# Minibinder mutations against a bacterial STAS domain-containing protein

The target was a bacterial STAS domain-containing protein.

Target sequence: MSQFKFMSYERQGDGLCLRFKNLRPSELEIQDSFQEIKKIIADEKANKVALSLGPNMECMYSVFLGKIISLQRQLNDLGGKLAVCHVSPQVKSIFAACKLDDRFCFTEDFPSALLALNK

Starting binder sequence: MSLEEKLLLKIAELEDRGASEKELDEVEKKFYEAFKNKVNTSGEKVKNKRGYEILRIKITVEDQ

Predicted complex (target, then binder):
């Protein structure tokens, strides 16, 4: 059973699937959530990560986007990759408005993300 | 790296290192000014873990 408060995860082959336990984390919880993500990645020695944003997210804080960008850069530096899944049309449009839509691997779900991560 | 990526990364970096509330507010304002005409943005005052109010920019898009 996971001891993490904000994130749940599952190893699937070489990939690590992450999701938020609270689908709408408060602004304060965002920092703690990403600290947990860093710990999980280190504990699992993972460099291929699928992150679910949850299907009902309709808005994003600037800091949340920034931490996603930072996570992608961290994984790339490790020779790995980030895939982002369960992205609502609203969130996809936020990425596009920030000129980030072609910077990320977007997939529909974890199975598709795991396939993309193993290419 | 685009201006958008640079500003967003800076916000995350400043939060990670516990930068002052003034530093964070300045970068969030720059982000707001750069993006206010591209997306629906709003400023929210939230309390950080130290009990001080900080500015956070919330981004939404209208379904139009």
């Amino acid at each position: 059973m996971s001891q993490f408060k904000f994130m749940s995860y599952e190893r699937q082959g070489d990939g690590l699937c992450l999701r938020f336990k609270n689908l709408r984390p408060s602004e304060l919880e965002i920092q703690d959530s990403f600290q947990e993500i860093k710990k999980i990645i280190a504990d699992e020695k993972a460099n291929k990560v699928a992150l679910s944003l949850g299907p009902n997210m309709e808005c994003m804080y600037s800091v949340f986007l920034g931490k996603i960008i930072s996570l992608q850069r961290q994984l790339n530096d490790l020779g790995g990759k980030l895939a982002v899944c369960h992205v609502s049309p609203q969130v996809k449009s936020i990425f596009a408005a920030c000129k980030l839509d072609d910077r990320f691997c977007f997939t529909e779900d974890f199975p598709s993300a795991l396939l993309a991560l193993n290419k | 790296m685009s201006l958008e990526e640079k500003l967003l990364l800076k916000i995350a970096e400043l939060e990670d290192r516990g930068a002052s509330e003034k530093e964070l507010d300045e970068v969030e304002k720059k982000f707001y000014e750069a993006f206010k005409n591209k997306v629906n943005t709003s400023g929210e005052k939230v309390k950080n873990k130290r009990g001080y109010e900080i500015l956070r920019i919330k981004i939404t898009v209208e379904d139009q």

Every structure and outcome described here was computed, and none came from a binding measurement.

## Helical contacts near target Arg73 and Cys98

The first mutant carried p.Met1Leu, at a terminal residue that only brushed target Arg73. It was predicted to bind about as tightly as the starting design, which remained the running best. Leucine grazed target Arg73 and Arg103, and such glancing contact probably gave little reason to prefer either hydrophobic side chain.

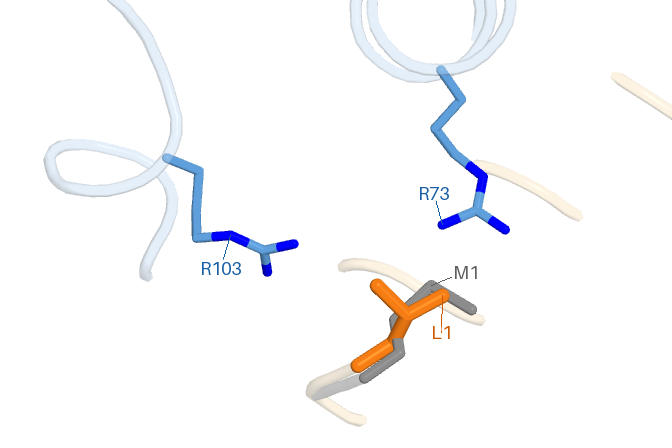
Binder p.Met1Leu near target Arg73 and Arg103, with the old side chain gray, the new one orange and target residues blue. Only one of the repeated predictions is pictured each time, with dashes for its possible hydrogen bonds; some don't hold up in repeat predictions, and the text doesn't count them.

In the second helix, binder Phe35 rested against target Cys98. When p.Phe35Ile was made, predicted binding went up sharply, and this mutant became the running best. Isoleucine itself only skimmed target Ala97 and Cys98, but binder Phe31 now reached Cys98, Ser2 met target Lys99, and Lys38 hydrogen-bonded to the backbone of Ala97. Binder Val39 lost its contact with Ala97. The smaller side chain may have let its neighbours settle closer to the target.

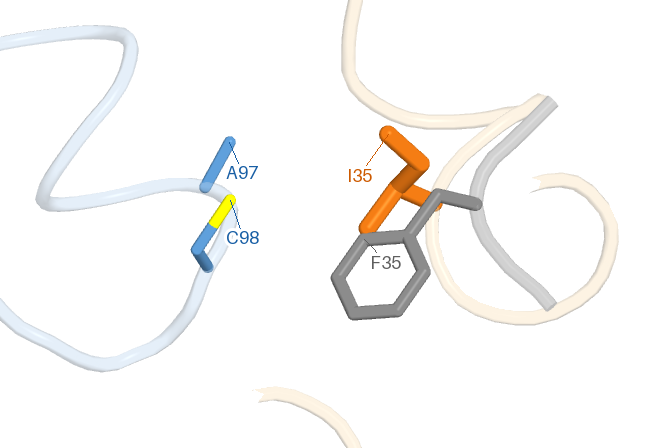
Binder p.Phe35Ile beside target Ala97 and Cys98.

Binder Leu8, in the first helix, sat against target Ser62, Leu65, Ile69 and Cys98. The model indicated that p.Leu8Met weakened the interface, and the mutation was dropped. Methionine exchanged the Ser62 contact for one with target Leu100, while the Phe31 contact and Lys38 hydrogen bond gained earlier disappeared. Branched leucine probably fitted this largely hydrophobic patch better than a longer, more flexible chain.

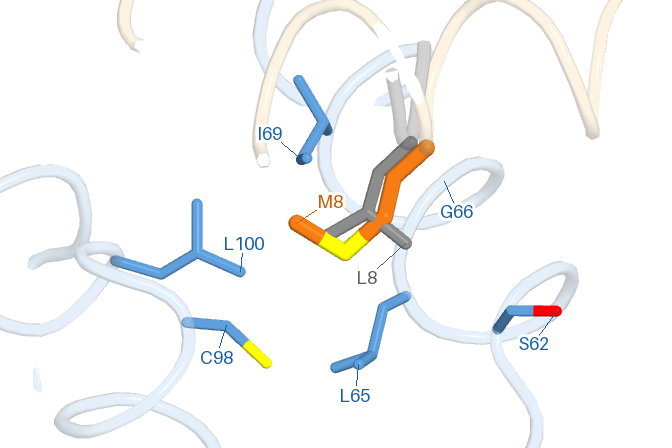
Binder p.Leu8Met among target Ser62, Leu65, Ile69, Cys98 and Leu100.

## Around target Glu27, Val63 and Lys67

The next mutant combined p.Glu15Asp, p.Glu28Ile and p.Gln64Arg. Binder Glu15 had touched target Gln31 and Val63 and formed a salt bridge with Lys67, while lying near the like-charged Glu27. Binder Glu28 had hydrogen-bonded to target Ser62, and Gln64 had no lasting contact. Under these mutations, predicted binding was worse, so none was kept. Asp15 retained the salt bridge, Ile28 lost the hydrogen bond, and Arg64 grazed target Pro89 and Gln90. Binder Arg56 also lost its salt bridge to Glu27. The missing polar contacts may have outweighed a new salt bridge from binder Glu4 to target Lys99, but no single mutation could be blamed.

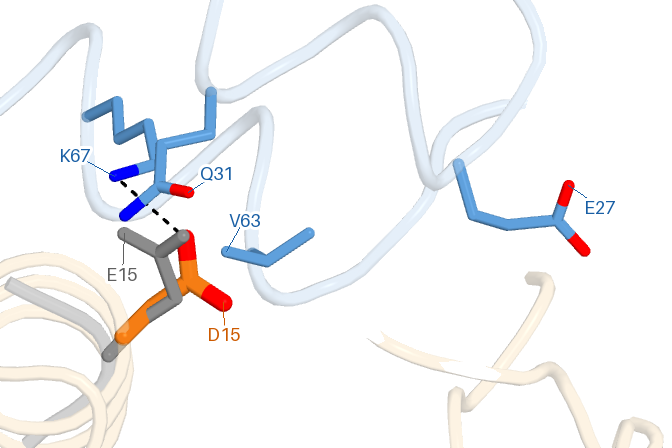
Binder p.Glu15Asp with target Glu27, Gln31, Val63 and Lys67.

Then came p.Ile11His with p.Ile59Leu. Binder Ile11 had leaned on target Val63, while Ile59, in the second strand, made a backbone hydrogen bond with target Met60 and touched Ile94. The pair hardly changed predicted binding, and the running best stood. Both replacements preserved those contacts, though a few others shifted, including the loss of the Lys38 hydrogen bond. Backbone pairing and a similar hydrophobic side chain plausibly explained the tolerance at position 59.

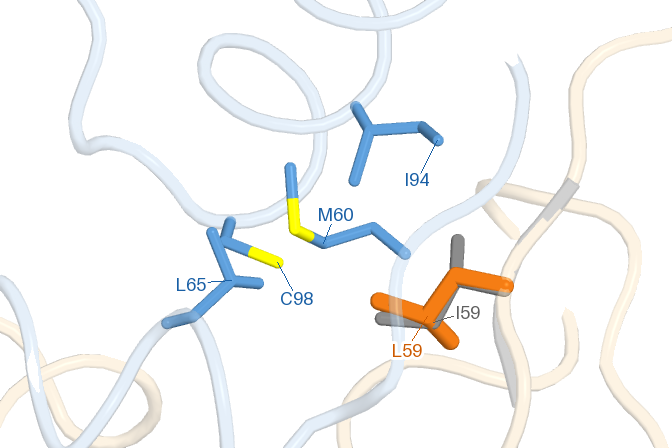
Binder p.Ile59Leu with target Met60, Leu65, Ile94 and Cys98.

Another mutant brought together p.Leu8Ala, p.Glu15Lys and p.Glu44Trp. These altered binder Leu8 on its hydrophobic patch, Glu15 beside target Lys67, and the first-strand residue Glu44, which hydrogen-bonded to target Tyr61. The resulting binder was predicted to be far looser than the running best and was discarded. Ala8 reached only target Leu65, Lys15 formed a salt bridge with target Glu27 in place of Lys67, and Trp44 merely brushed Tyr61. Lost hydrophobic contact and the missing hydrogen bond could both have contributed.

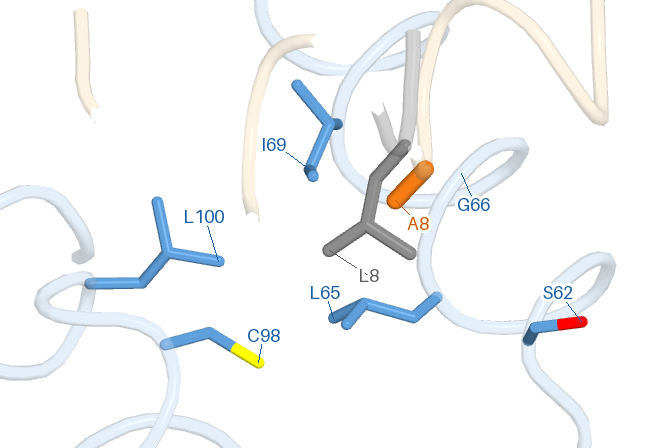
Binder p.Leu8Ala among target Ser62, Leu65, Ile69, Cys98 and Leu100.

## The second strand and the first helix

Binder Ile57 made a backbone hydrogen bond with target Ser62, and Thr60 lightly touched target Glu58 and Cys59. With p.Ile57Val and p.Thr60Phe, predicted binding went up, and both were carried into the new running best. Val57 kept the backbone bond, while Phe60 added a faint contact with target Ile94. The ring may have covered a little more hydrophobic surface, but these small differences did not clearly explain the gain or assign it to either mutation.

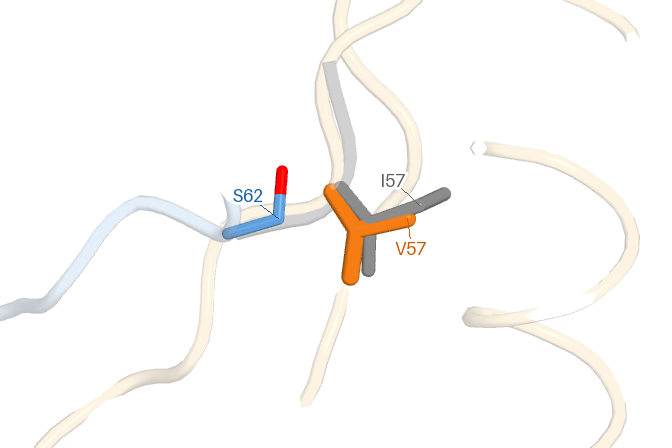
Binder p.Ile57Val beside target Ser62.

The mutation p.Glu15Leu replaced the binder glutamate that touched target Gln31 and Val63 and paired with Lys67. In the model it greatly weakened the interface, and it was not retained. Leucine contacted only Val63, and binder Ala12 and Arg56 lost contact with Lys67 and Val63, respectively. Removing the like charge near target Glu27 apparently could not compensate for placing a hydrophobic side chain in mostly polar surroundings.

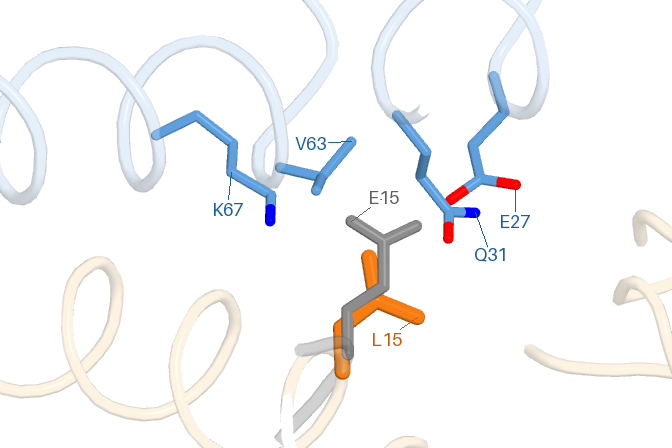
Binder p.Glu15Leu with target Glu27, Gln31, Val63 and Lys67.

Next, p.Leu8Ala was paired with p.Asp16Lys. Binder Leu8 had covered the patch around target Leu65 and Ile69, and Asp16 had formed a salt bridge with target Lys67. Predicted binding was worse under this pair, leaving the running best in place. Alanine again touched only Leu65, Lys16 made no persistent contact, and binder Val61 drew away from target Cys59 and Ile94. An underfilled patch and a positive charge near Lys67 were both plausible causes.

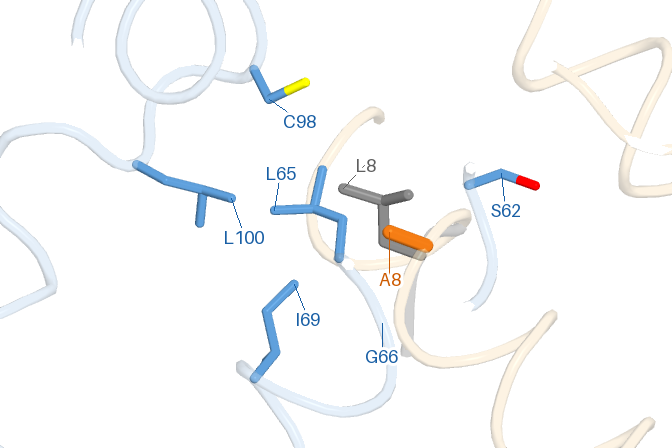
Binder p.Leu8Ala with target Ser62, Leu65, Ile69, Cys98 and Leu100.

A further mutant carried p.Leu8Tyr, p.Glu28Val and p.Glu62Arg. Binder Leu8 and Glu28 had both contacted target Ser62, the former also meeting Leu65, Ile69 and Cys98, while Glu62 had only skimmed target Gln90. The combination hurt predicted binding severely and was set aside. The model could not place this binder reliably, so its new contacts were unknown. Tyrosine may have been too bulky, and valine had no side-chain group for hydrogen bonding, but both explanations remained tentative.

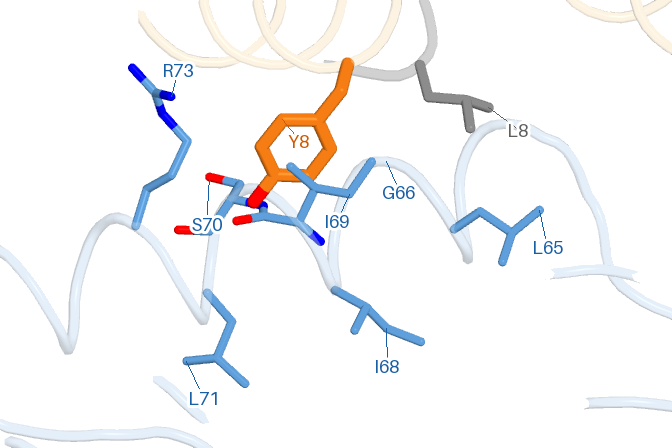
Binder p.Leu8Tyr, laid onto the earlier design's pose, with target Leu65, Gly66, Ile69, Ser70 and Arg73.

## The strands and the second helix

The mutation evaluated next was p.Asn48Asp, at a first-strand position that just reached target Leu28. This binder was predicted to be about as tight as the running best, which was retained. Aspartate made the same faint contact, suggesting that the position was too peripheral for the added charge to matter.

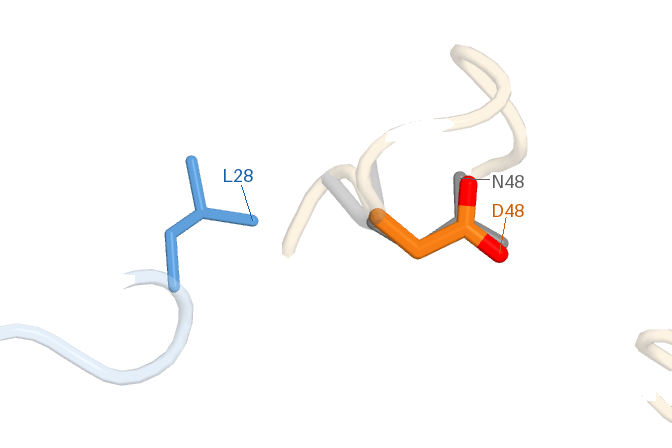
Binder p.Asn48Asp near target Leu28.

In the second strand, binder Arg56 formed a salt bridge with target Glu27 and lay against Tyr61 and Val63. Binder Lys58 touched target Cys59 and Tyr61, and Phe60 grazed Glu58, Cys59 and Ile94. When p.Arg56Val, p.Lys58Val and p.Phe60Ile were introduced, predicted binding fell steeply, and all were dropped. Val56 kept only Tyr61, Val58 retained both partners, and Ile60 no longer reached Ile94. Although these branched residues generally suit strands, losing arginine's charge and reach was a likely cost, inseparable here from the other mutations.

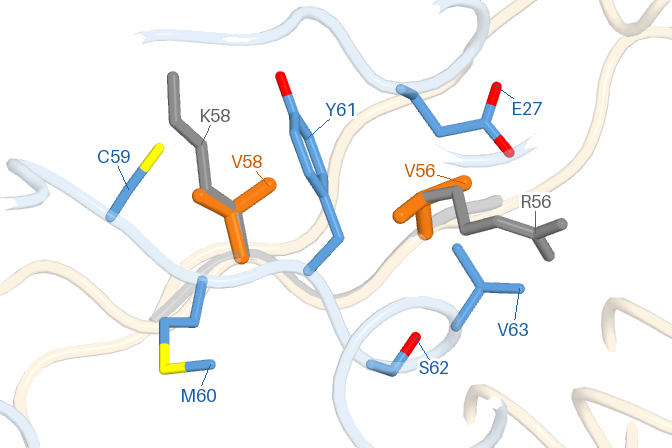
Binder p.Arg56Val and p.Lys58Val with target Glu27, Cys59, Tyr61 and Val63.

Binder Ile35, lightly touching target Ala97 and Cys98, was returned to its starting identity by p.Ile35Phe. The model showed a much weaker interface, so isoleucine stayed. Phenylalanine held no stable contact this time, binder Phe31 lost Cys98, and Lys38 lost both its contact and its hydrogen bond with Ala97. This mirrored the earlier forward mutation and supported the idea that the ring hindered its neighbours.

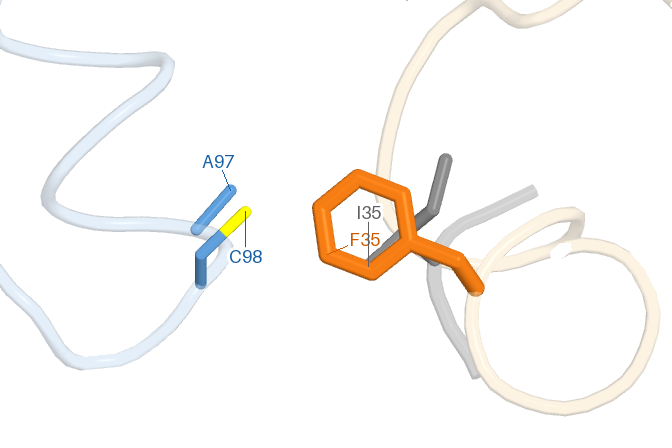
Binder p.Ile35Phe beside target Ala97 and Cys98.

The following mutant combined p.Glu21Lys, p.Thr41Ser and p.Val57Ile. Binder Glu21, in the second helix, and Thr41, in the first strand, had no sustained target contact, while Val57 bonded through its backbone to target Ser62. Under these mutations, predicted binding was better, and the mutant became the running best. Lys21 and Ser41 also stayed clear of the target, and Ile57 kept the backbone bond. Binder Lys49 gained contact with target Leu28, but several contacts vanished, including the salt bridge from binder Glu15 to target Lys67. The contacts did not explain the improvement.

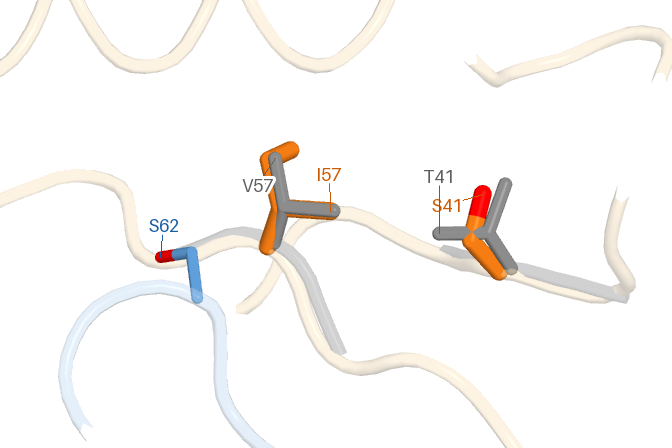
Binder p.Val57Ile and p.Thr41Ser, with target Ser62.

## Polar contacts with target Ser62 and Arg103

The mutation p.Glu28Asn altered the binder side chain that hydrogen-bonded to target Ser62. It hurt predicted binding and was not carried forward. Asparagine still made that bond, and binder Ile57 gained a further one to Ser62, but binder Glu15 lost target Gln31 and Arg56 lost its salt bridge to target Glu27. Glutamate's length or charge may therefore have helped position the surrounding residues.

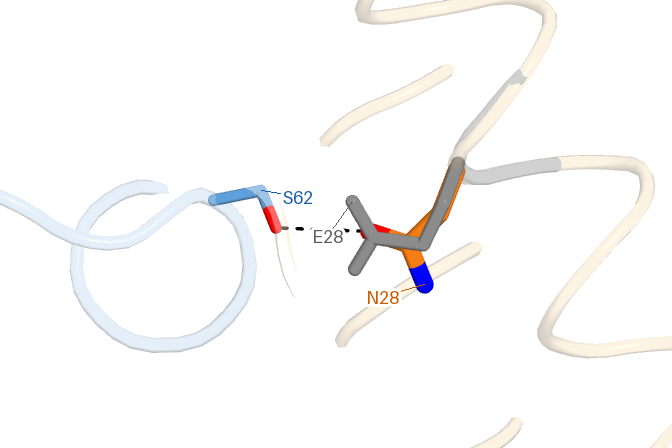
Binder p.Glu28Asn beside target Ser62.

Binder Glu5 lay against target Ile69, Leu100 and Arg103 and formed a salt bridge with Arg103, while Ile57 paired with the backbone of target Ser62. The mutant with p.Glu5Tyr and p.Ile57Thr was predicted to bind about as tightly as the running best and did not replace it. Tyrosine kept the same neighbours and traded the salt bridge for a hydrogen bond to target Arg73, perhaps an even exchange. Thr57 preserved the backbone bond, as valine had.

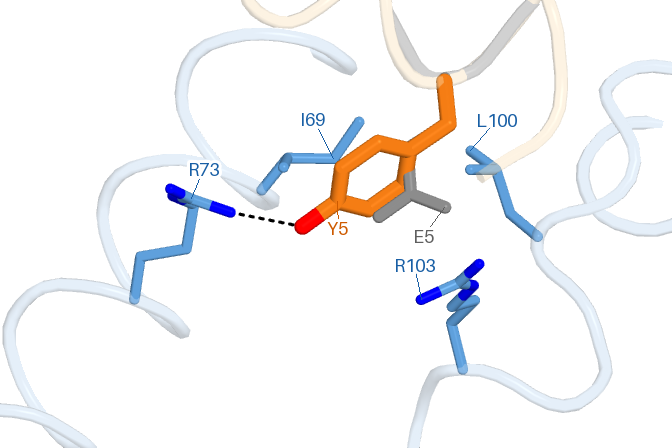
Binder p.Glu5Tyr with target Ile69, Arg73, Leu100 and Arg103.

## The interface as a whole

The best design overall carried p.Glu21Lys, p.Phe35Ile, p.Thr41Ser and p.Thr60Phe, with position 57 back at isoleucine. It was predicted to bind far better than the starting design, with a confidently modelled interface.

Final binder sequence: MSLEEKLLLKIAELEDRGASKKELDEVEKKFYEAIKNKVNSSGEKVKNKRGYEILRIKIFVEDQ

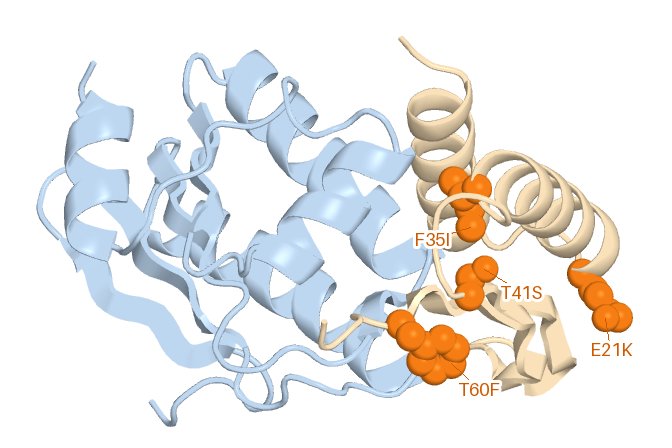
The final complex, with the target pale blue, the binder pale orange and side chains that differ from the start as orange spheres.

The predictions favored a binder that laid a helix across target Leu65, Ile69 and Cys98 and paired a strand with target Glu58 to Ser62. Binder position 8 suited leucine: methionine fared worse alone, as did alanine and tyrosine in combinations. Position 35 strongly favored isoleucine over phenylalanine, apparently letting binder Phe31 and Lys38 reach target Cys98 and Ala97.

Among polar positions, the predictions favored glutamate at binder 15, near target Gln31 and Lys67, and at 28, beside target Ser62. Evidence for keeping binder Asp16, Glu44 and Arg56, facing target Lys67, Tyr61 and Glu27 respectively, came only from combined mutations, as did support for Phe60. Binder positions 1, 5, 11, 48, 57 and 59 appeared tolerant of the replacements tried. The clearest things to avoid were a bulky ring at 35 and a hydrophobic replacement for Glu15, followed by changes in size or shape at Leu8 and Glu28.